Antibody Fv mutants against vesicle-associated membrane protein 7-like

The target is vesicle-associated membrane protein 7-like, from Euteleostomi, possibly a single domain of it: MAILFAVVARSCTILAKHAWCGGNFLEVTEQILAKIPSENNKLTYSHGSYLFHYICHDRIIYLCITDDDFERSRAFSFLGEVKKRFQTTYGSRAQTALPYAMKSEFPSTLMAQM

Starting Fv, with heavy chain (HC) and light chain (LC) each numbered sequentially: VH: QVQLVQSGAEVKKPGSSVKVSCKASGGIFQLFRPSWVRQAPGQGLEWMGWIDLLAGKTNYAQKFQGRVIITADESSNTAYMELNSLKSEDTAVYYCAKKQLKQPLSEGDERHELNFIWGQGTMVTVSS VL: DIVLTQTPLSLPVSLGDQASISCRSSQSLLDSNGSNNLHWYLQKPGQSPKLLIYKASNRPSGVPDRFSGSGSGTDFTLKISRVEAEDLGVYFCSQERPRYPWTFGAGTKLELK

A model of the two together, with the target as the first chain:
């Protein structure tokens, strides 16, 4: 069981991403982001053989893709940590950042969540 | 309504190869981890391997390692299983199958209904 | 690989009988979420396997309530409360986990006496 991919986005604009596997996650992620409402919430969706967990806060989406046997609480703990570090580093700049402007937000210490 | 449709029956000689196709309709193809499973006449089910399109990885059963190649073509939503160096004991029905999760009806409900979608099967006969 | 051992391999019944099939796993199938990754299928002649029970005890929509599954860890049971003609065929247990090999029991043929 593993986290496969994570992204931070503003609506459909990807601000940062990281993949723990060698696949191409971008096209799928863009399709999923387009379906996420802009209101603050957190949810887990199932799609195909995978789970998609996200936190939306102030129009910023923190999303990860996991296997279906990955614990929901661990997924949200990971996303909460990503959100905390992202907000501390960028604050309001995330609201105006260009695509991929923040691509170094997933340091190696967060990769240990795999 | 995900469906898996496989290529037609084949008759092969020992030492040759076969490549069976499995076309998926419905859903997002990259999110399907198709498995290949075979069943010799009158026998049980035998898992051969899977391909994880999202992670870009394959996994093969030890018995078939070195003889089986599982691939996919995203442009046609089709998975393939190629079995090389065929022997008479490779005579079987070959299935593609995948796990399908169903979204819960309410937010916060963590119970996911689960199904397995199977292709119709492809008979491969290996005889001289 | 996880080995699944089914008993019996052949189960002759009369219509209306209760039937019980056992599946034993060489390793625990209980995951960290508390789910047992053991599934039951019915395969009729000339057909693909059809899912009857997922995660040990859950019945998918459309499966009659005369089918029930129980067990945890390494020992699992499928029960049919009253066998009907359409229930005849071969029953398989299976285990499946993400990114791991699938494995299957050898099957139990449910047939008329």
């Amino acid at each position: 069981m593993a986290i496969l991919f994570a992204v931070v986005a503003r609506s459909c604009t990807i601000l940062a991403k990281h993949a723990w596997c060698g696949g191409n996650f971008l096209e799928v992620t863009e399709q999923i982001l387009a379906k996420i409402p802009s209101e603050n919430n957190k949810l887990t969706y199932s799609h195909g053989s995978y789970l998609f967990h996200y936190i939306c806060h102030d129009r910023i989406i923190y999303l990860c893709i996991t296997d279906d046997d990955f614990e929901r609480s661990r997924a949200f703990s990971f996303l909460g940590e990503v959100k905390k570090r992202f907000q501390t580093t960028y604050g309001s700049r995330a609201q105006t950042a260009l695509p991929y402007a923040m691509k170094s937000e997933f340091p190696s210490t967060l990769m240990a969540q795999m | 309504q995900v469906q898996l449709v496989q290529s037609g029956a084949e008759v092969k000689k020992p030492g040759s190869s076969v490549k069976v196709s499995c076309k998926a309709s419905g859903g997002i193809f990259q999110l399907f981890r198709p498995s290949w499973v075979r069943q010799a006449p009158g026998q049980g089910l035998e898992w051969m391997g899977w391909i994880d399109l999202l992670a870009g990885k394959t996994n093969y059963a030890q018995k078939f390692q070195g003889r089986v190649i599982i691939t996919a073509d995203e442009s046609s939503n089709t998975a393939y299983m190629e079995l090389n160096s065929l022997k008479s004991e490779d005579t079987a029905v070959y299935y593609c199958a995948k796990k399908q999760l169903k979204q819960p009806l309410s937010e916060g409900d963590e119970r996911h209904e689960l199904n397995f979608i199977w292709g119709q099967g492809t008979m491969v006969t290996v005889s001289s | 690989d996880i080995v699944l051992t089914q008993t019996p391999l052949s189960l002759p019944v009369s219509l209306g009988d209760q039937a019980s099939i056992s599946c034993r796993s060489s390793q625990s199938l209980l995951d960290s979420n508390g789910s047992n990754n053991l599934h039951w299928y019915l395969q009729k002649p000339g057909q693909s396997p059809k899912l009857l029970i997922y995660k040990a005890s859950n019945r998918p929509s459309g499966v009659p309530d005369r089918f029930s599954g129980s067990g945890s860890g390494t020992d699992f049971t499928l029960k049919i409360s009253r066998v009907e003609a359409e229930d005849l065929g071969v029953y398989f247990c299976s285990q499946e986990r993400p990114r791991y090999p699938w494995t299957f029991g050898a099957g139990t043929k449910l047939e008329l006496k």

All structures and changes in binding are computed predictions, and none has been checked by measurement.

Computationally, the mutant carrying HC K99R and LC R99Y binds less well than the starting design. LC Arg99 in CDR-L3 forms a salt bridge with target Asp67, whereas tyrosine offers it only a neutral hydrogen bond. In CDR-H3, the new HC Arg99 keeps the salt bridge to target Asp68 but loses a backbone hydrogen bond to target Ser49. Giving up a positive charge beside this acidic loop is a plausible cost.

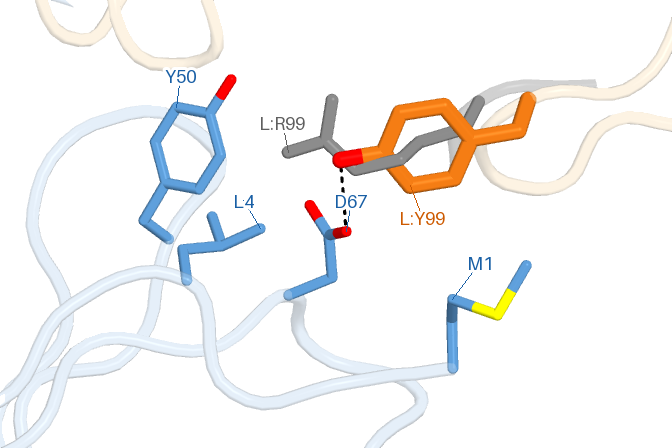
LC R99Y near target Met1, Leu4 and Asp67, with the old side chain gray, the new one orange and target residues blue. Only one of the repeated predictions is pictured each time, with dashes for its possible hydrogen bonds; only those that persist from model to model count as bonds in the text.

The predicted effect of HC A55T and Q100E on binding is positive. In CDR-H2, Thr55 gives up alanine's packing on target Cys21 and backbone bond to target Gly23, and only grazes that loop. Residue 100 barely reaches the target either way. Any benefit may be indirect, since HC Leu54 gains a backbone hydrogen bond to target Asn24 and HC Arg33 a hydrogen bond to target Tyr50. Both mutations are kept.

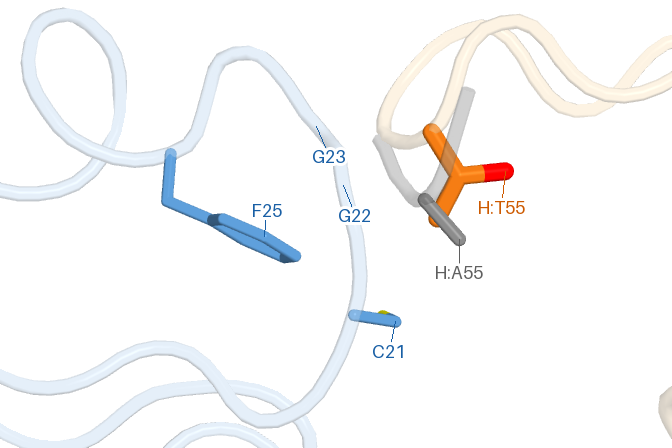
HC A55T beside target Cys21, Gly22, Gly23 and Phe25.

With HC L101V, K102Y and P104L in place, predicted binding falls sharply. Leu101 in CDR-H3 lies against target Ser46, Ser49, Tyr50, Leu51 and Asp68, while the shorter valine reaches only Ser46. Backbone hydrogen bonds from HC 101 and 102 to target Gly48 and Ser46 also disappear. Leu104 picks up target Tyr45, apparently too little to offset the looser fit along this strand.

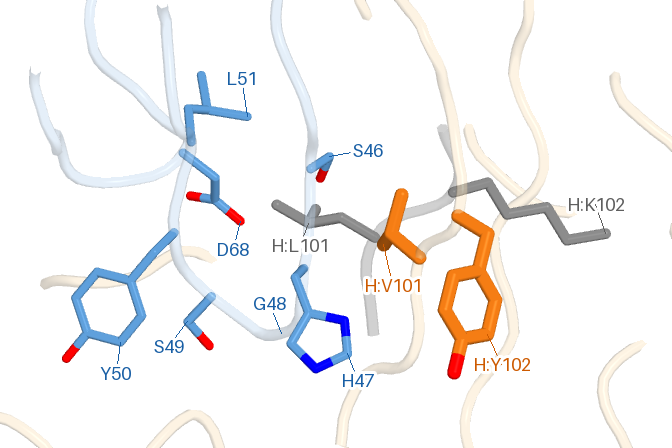
HC L101V and K102Y along target Ser46 to Leu51, with Asp68.

Adding HC T55S, G108Q and H112L should make binding weaker. His112 in CDR-H3 rests on target Thr44 and hydrogen-bonds to target Ser46. Leucine cannot make that bond and settles against target Leu51 instead. Ser55 remains marginal and Gln108 finds no lasting partner, so the lost polar contact is the most visible explanation.

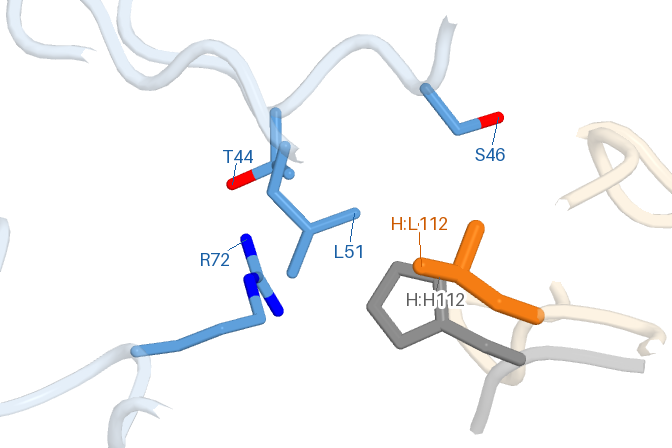
HC H112L near target Thr44, Ser46 and Leu51.

In the calculations, the mutant carrying HC E100I, L101P and K102F compares very poorly with the best design so far. No reliable pose emerges, so its contacts are unknown. Proline removes the leucine side chain and the backbone NH at 101 and restricts the loop's shape, which may disrupt the pairing of CDR-H3 with the target strand around Ser46.

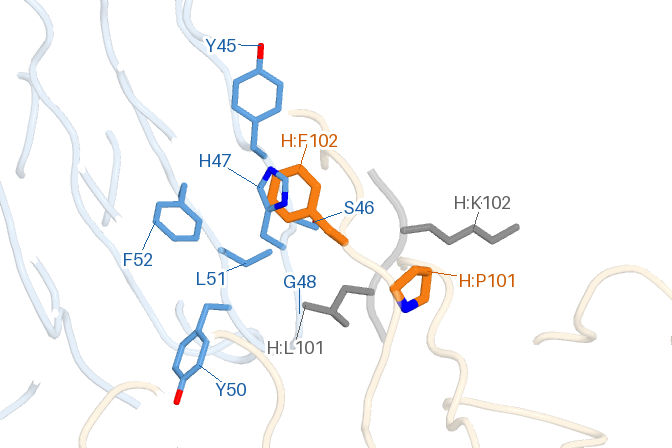
HC L101P and K102F overlaid on the earlier design's pose, near target Ser46, Gly48, Tyr50 and Leu51.

The modelled effect of HC L31N and E107D is negative. Leu31 in CDR-H1 sits among target Val28, His47, Tyr50 and Phe52. Asparagine adds a hydrogen bond to His47 but loses touch with Tyr50 and Phe52, and HC Arg33 loses its bond to Tyr50. Residue 107 has no stable contact in either form. A polar amide probably suits this largely hydrophobic patch poorly.

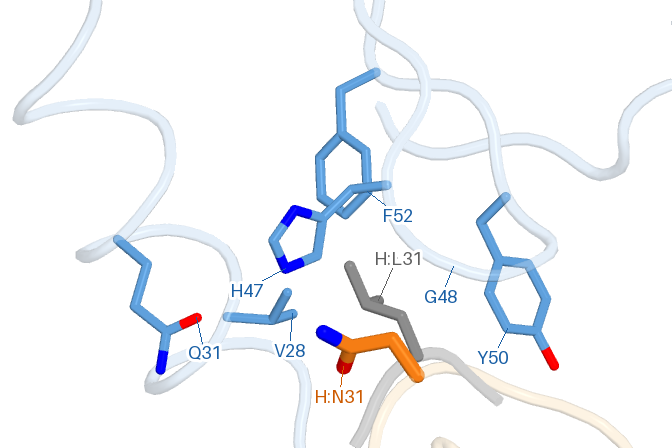
HC L31N among target Val28, His47, Tyr50 and Phe52.

With HC K99E, E110D and H112M in place, computed binding drops steeply, and the complex cannot be modelled with confidence. Beforehand, Lys99 pairs with target Asp68, His112 bonds to target Ser46, and Glu110 only brushes target Arg72. Glutamate at 99 would put like charges together, a likely penalty, although the three mutations cannot be separated.

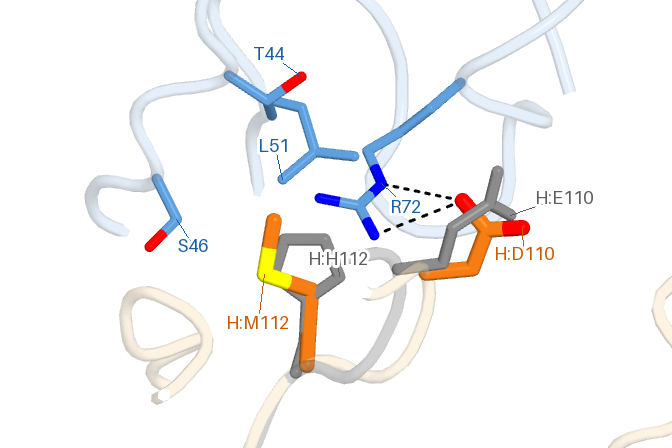
HC H112M and E110D with target Thr44, Ser46, Leu51 and Arg72.

Adding HC L31R, R33N and G108S is expected to make binding much weaker. Here too the pose is uncertain. Arginine would bring a bulky charged group into the hydrophobic patch that Leu31 occupies. Asparagine is shorter than Arg33 in CDR-H1 and uncharged, so it could not keep the salt bridge to target Asp67. Gly108 has no contact to lose.

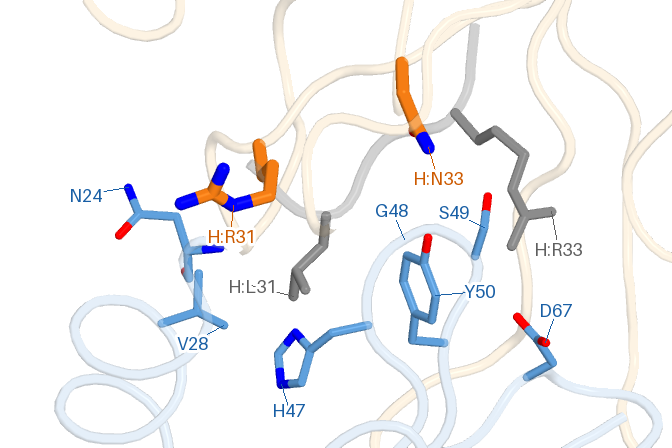
HC L31R and R33N superimposed on the earlier design's pose, near target Val28, His47, Tyr50 and Asp67.

Computationally, the mutant carrying HC I28M, L31A and T55I binds more favorably than the best design so far. Ile28 touches only target His47, but the longer, flexible methionine also reaches Val28, Gln31 and Ile32 on the target helix. Ala31 sheds most of leucine's packing while keeping the backbone hydrogen bond to target Ser49, and Ile55 makes only glancing contacts. The smaller residue at 31 may let methionine settle on the helix, outweighing a lost salt bridge between HC Arg33 and target Asp67. All three mutations carry forward.

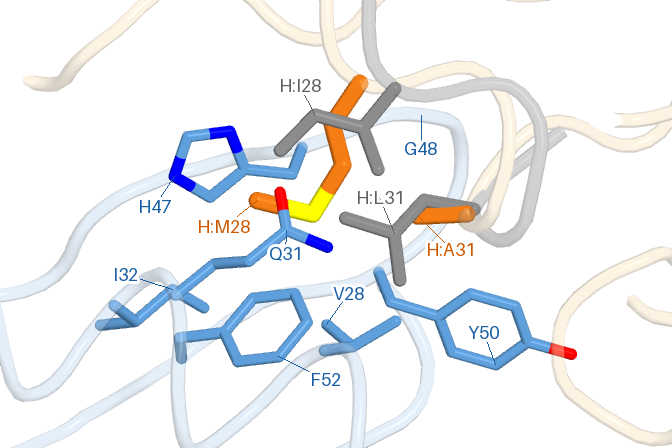
HC L31A and I28M with target Val28, Gln31, Ile32 and His47.

The predicted effect of HC G56R and Q103L is neutral. Arg56 in CDR-H2 reaches target Asn24, where glycine makes no contact. Leu103 keeps glutamine's packing on target Tyr45 and Ser46 and adds Thr44, but loses the hydrogen bonds to Ser46. The gains and losses may cancel, and neither mutation is kept from this mutant.

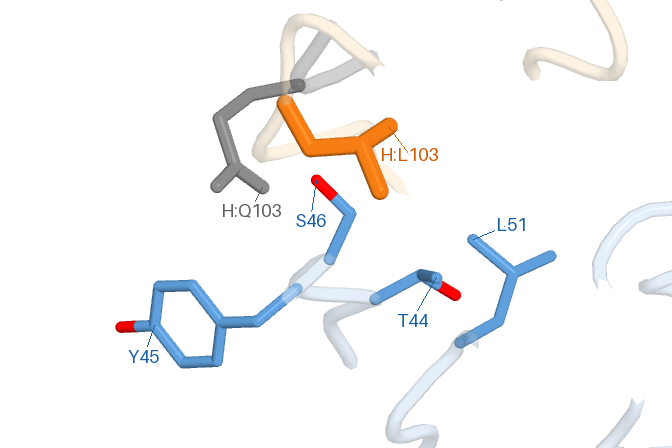
HC Q103L beside target Thr44, Tyr45 and Ser46.

With HC Q103L and P104V in place, modelled binding stays about level. Leu103 now bonds to target Ser46 through its backbone, and Val104 leaves proline's contacts with target Thr44 and Arg72 for Tyr45. HC Leu105 picks up both Thr44 and Arg72. This part of CDR-H3 seems able to rearrange without net gain, and the best design so far stands.

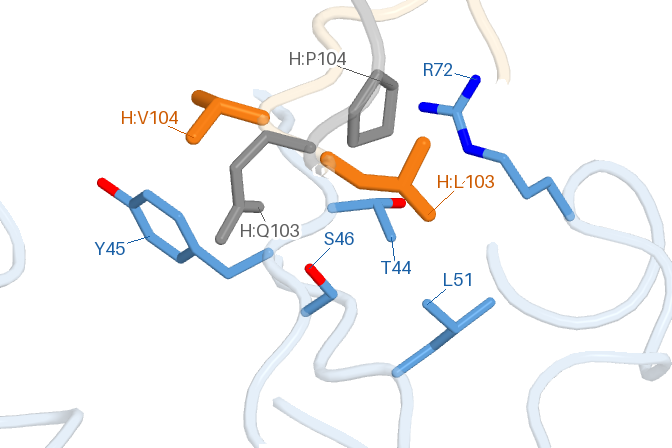
HC Q103L and P104V near target Thr44, Tyr45, Ser46 and Arg72.

Adding HC L53Y and E107K should make binding far weaker. In the best design so far, Glu107 in CDR-H3 forms a salt bridge with target Lys42. Lysine breaks it and only skims target Leu43. Tyr53 gains a backbone hydrogen bond to target Asn24, which leucine hardly touches. The charge reversal is the likelier culprit, though it is not tested alone.

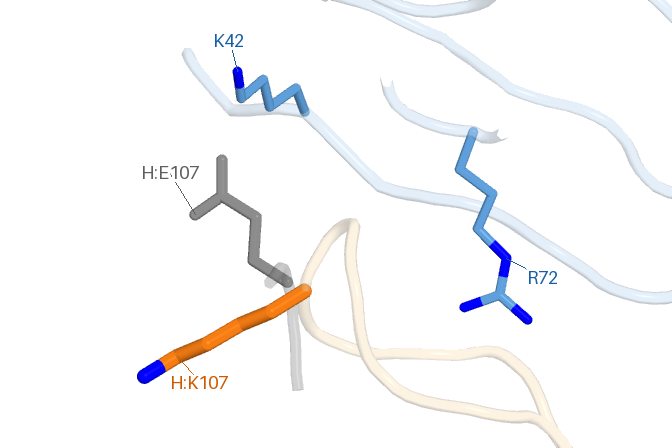
HC E107K with target Lys42 and Arg72.

In the calculations, the mutant carrying HC F32M, G56R and L105Y binds better than the best design so far. Arg56 both lies against target Asn24 and hydrogen-bonds to it. Met32 makes less contact with target Gly48 than phenylalanine does, and residue 105 has no persistent contact before or after. HC Arg33 gains a backbone bond to target Ser49. G56R brought no net gain alongside Q103L, so the credit stays with the set, and all three are retained.

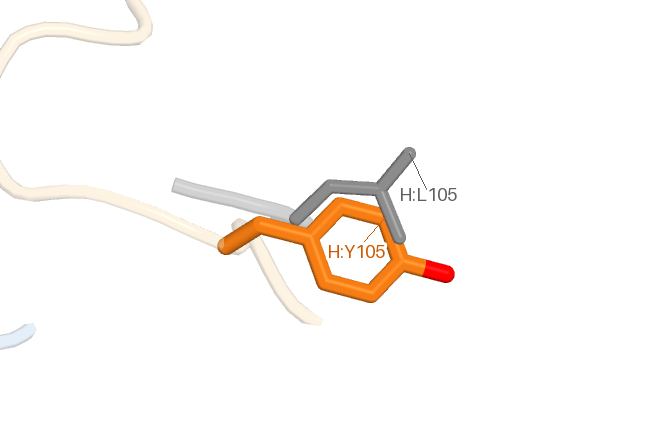
HC L105Y, with no target residue near enough to be drawn.

The computed effect of HC R33L, L53N and K99N is strongly negative. Leu33 loses arginine's hydrogen bonds to target Ser49 and Tyr50, and Asn99 loses the salt bridge to target Asp68. Residue 53 stays peripheral. The pose shifts and HC Ala31 loses its backbone bond to Ser49, suggesting that the two basic residues help hold the Fv in position.

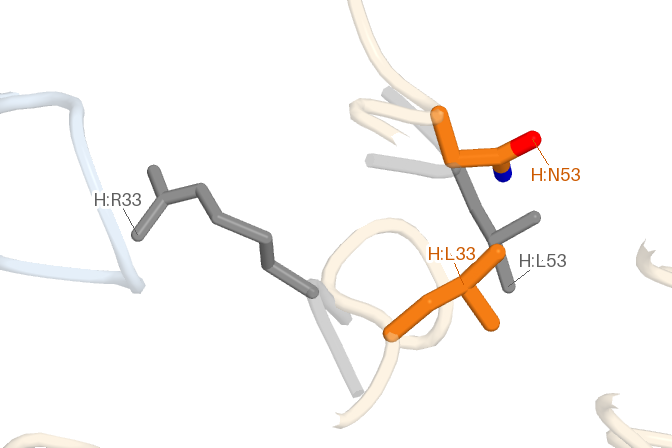
HC R33L and L53N, with the old binder laid onto the new pose and no target residue close enough to draw.

With HC A31L, HC Q103L and LC R99S in place, predicted binding falls a long way. Leu31 regains packing on target Val28, His47 and Phe52, but HC Met28 loses Val28, as if the two compete for space. Leu103 keeps its packing but drops a hydrogen bond to target Ser46, and LC Ser99 loses the salt bridge to target Asp67. Q103L is tolerated in two earlier mutants, which points toward the other two mutations.

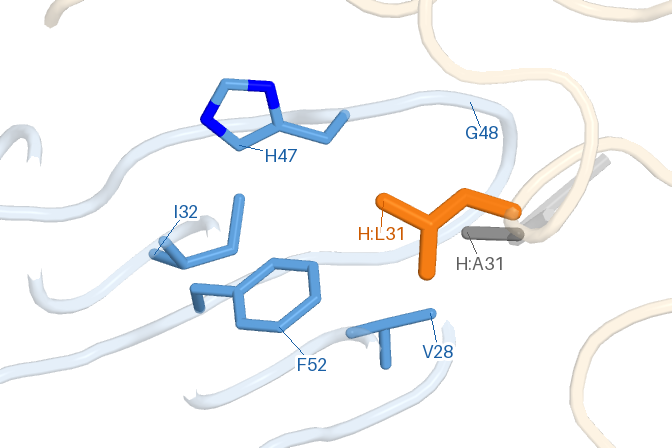
HC A31L among target Val28, Ile32, His47 and Phe52.

Adding HC L54G and D109E is predicted to weaken binding greatly. Leu54 in CDR-H2 nestles against target Phe25, Val28 and Tyr50 and makes a backbone hydrogen bond to target Asn24. Glycine loses all of these as firm contacts. Glu109 preserves aspartate's backbone bond to target Arg72, so the emptied hydrophobic site is the probable cause.

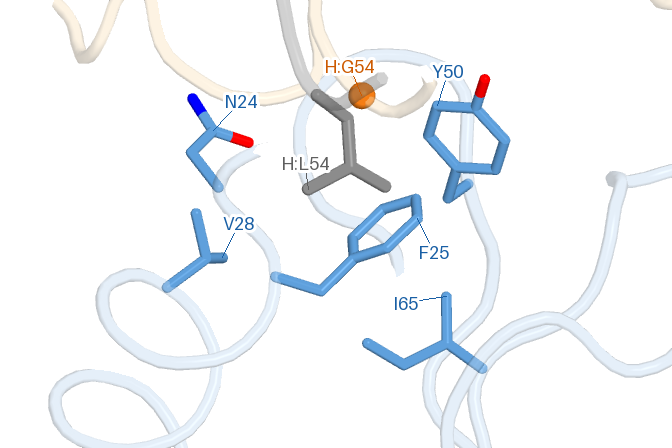
HC L54G with target Asn24, Phe25, Val28 and Tyr50.

Computationally, the mutant carrying HC L54I and LC P98A binds much less favorably than the best design so far. Isoleucine keeps target Asn24, Phe25 and Tyr50 but misses Val28. LC Pro98 rests on target Asp67 and Asp69, whereas alanine covers only Asp67. HC Arg33 also loses its bonds to target Ser49 and Tyr50. Both sites may depend on exact shape, although the contacts do not show which mutation costs more.

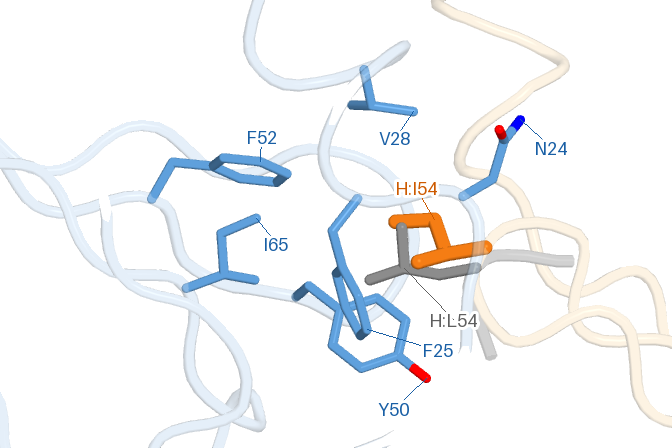
HC L54I near target Phe25, Val28, Tyr50 and Phe52.

The best design overall carries HC I28M, L31A, F32M, A55I, G56R, Q100E and L105Y with an unchanged LC. It has a confidently modelled interface and is predicted to bind far better than the start.

Final sequence: VH: QVQLVQSGAEVKKPGSSVKVSCKASGGMFQAMRPSWVRQAPGQGLEWMGWIDLLIRKTNYAQKFQGRVIITADESSNTAYMELNSLKSEDTAVYYCAKKELKQPYSEGDERHELNFIWGQGTMVTVSS VL: DIVLTQTPLSLPVSLGDQASISCRSSQSLLDSNGSNNLHWYLQKPGQSPKLLIYKASNRPSGVPDRFSGSGSGTDFTLKISRVEAEDLGVYFCSQERPRYPWTFGAGTKLELK

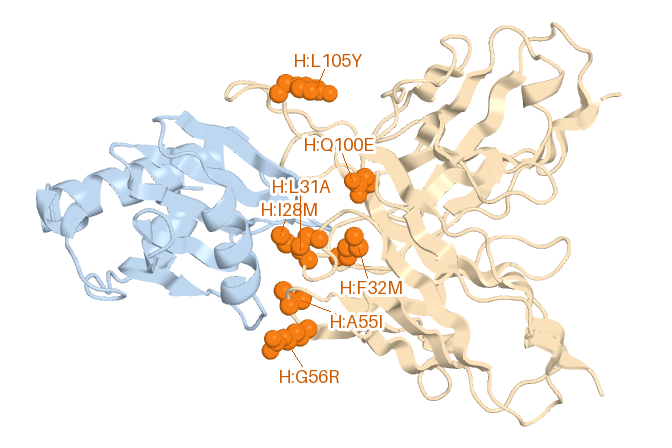
The final complex, with the target pale blue, the binder pale orange and side chains that differ from the start as orange spheres.

On the target's hydrophobic patch around Phe25, Val28, Ile32, His47 and Tyr50, the predictions favor leucine at HC 54 and a long, flexible methionine at HC 28 paired with a small alanine at HC 31. At its edge, arginine at HC 56 can reach target Asn24. Along target Thr44 to Leu51, they favor leucine at HC 101, histidine at HC 112 and arginine at HC 33, together with backbone hydrogen bonds to target Ser46 and Ser49. HC 103 and 104 appear more tolerant.

The predictions also favor complementary charges: HC Lys99 at target Asp68, LC Arg99 at target Asp67 with LC Pro98 beside it, and HC Glu107 near target Lys42. They disfavor mutants that remove or reverse these charges, put a polar or charged residue at HC 31, or replace the leucines at HC 54 and 101. Every mutant combines several mutations, so these preferences are inferences about individual positions.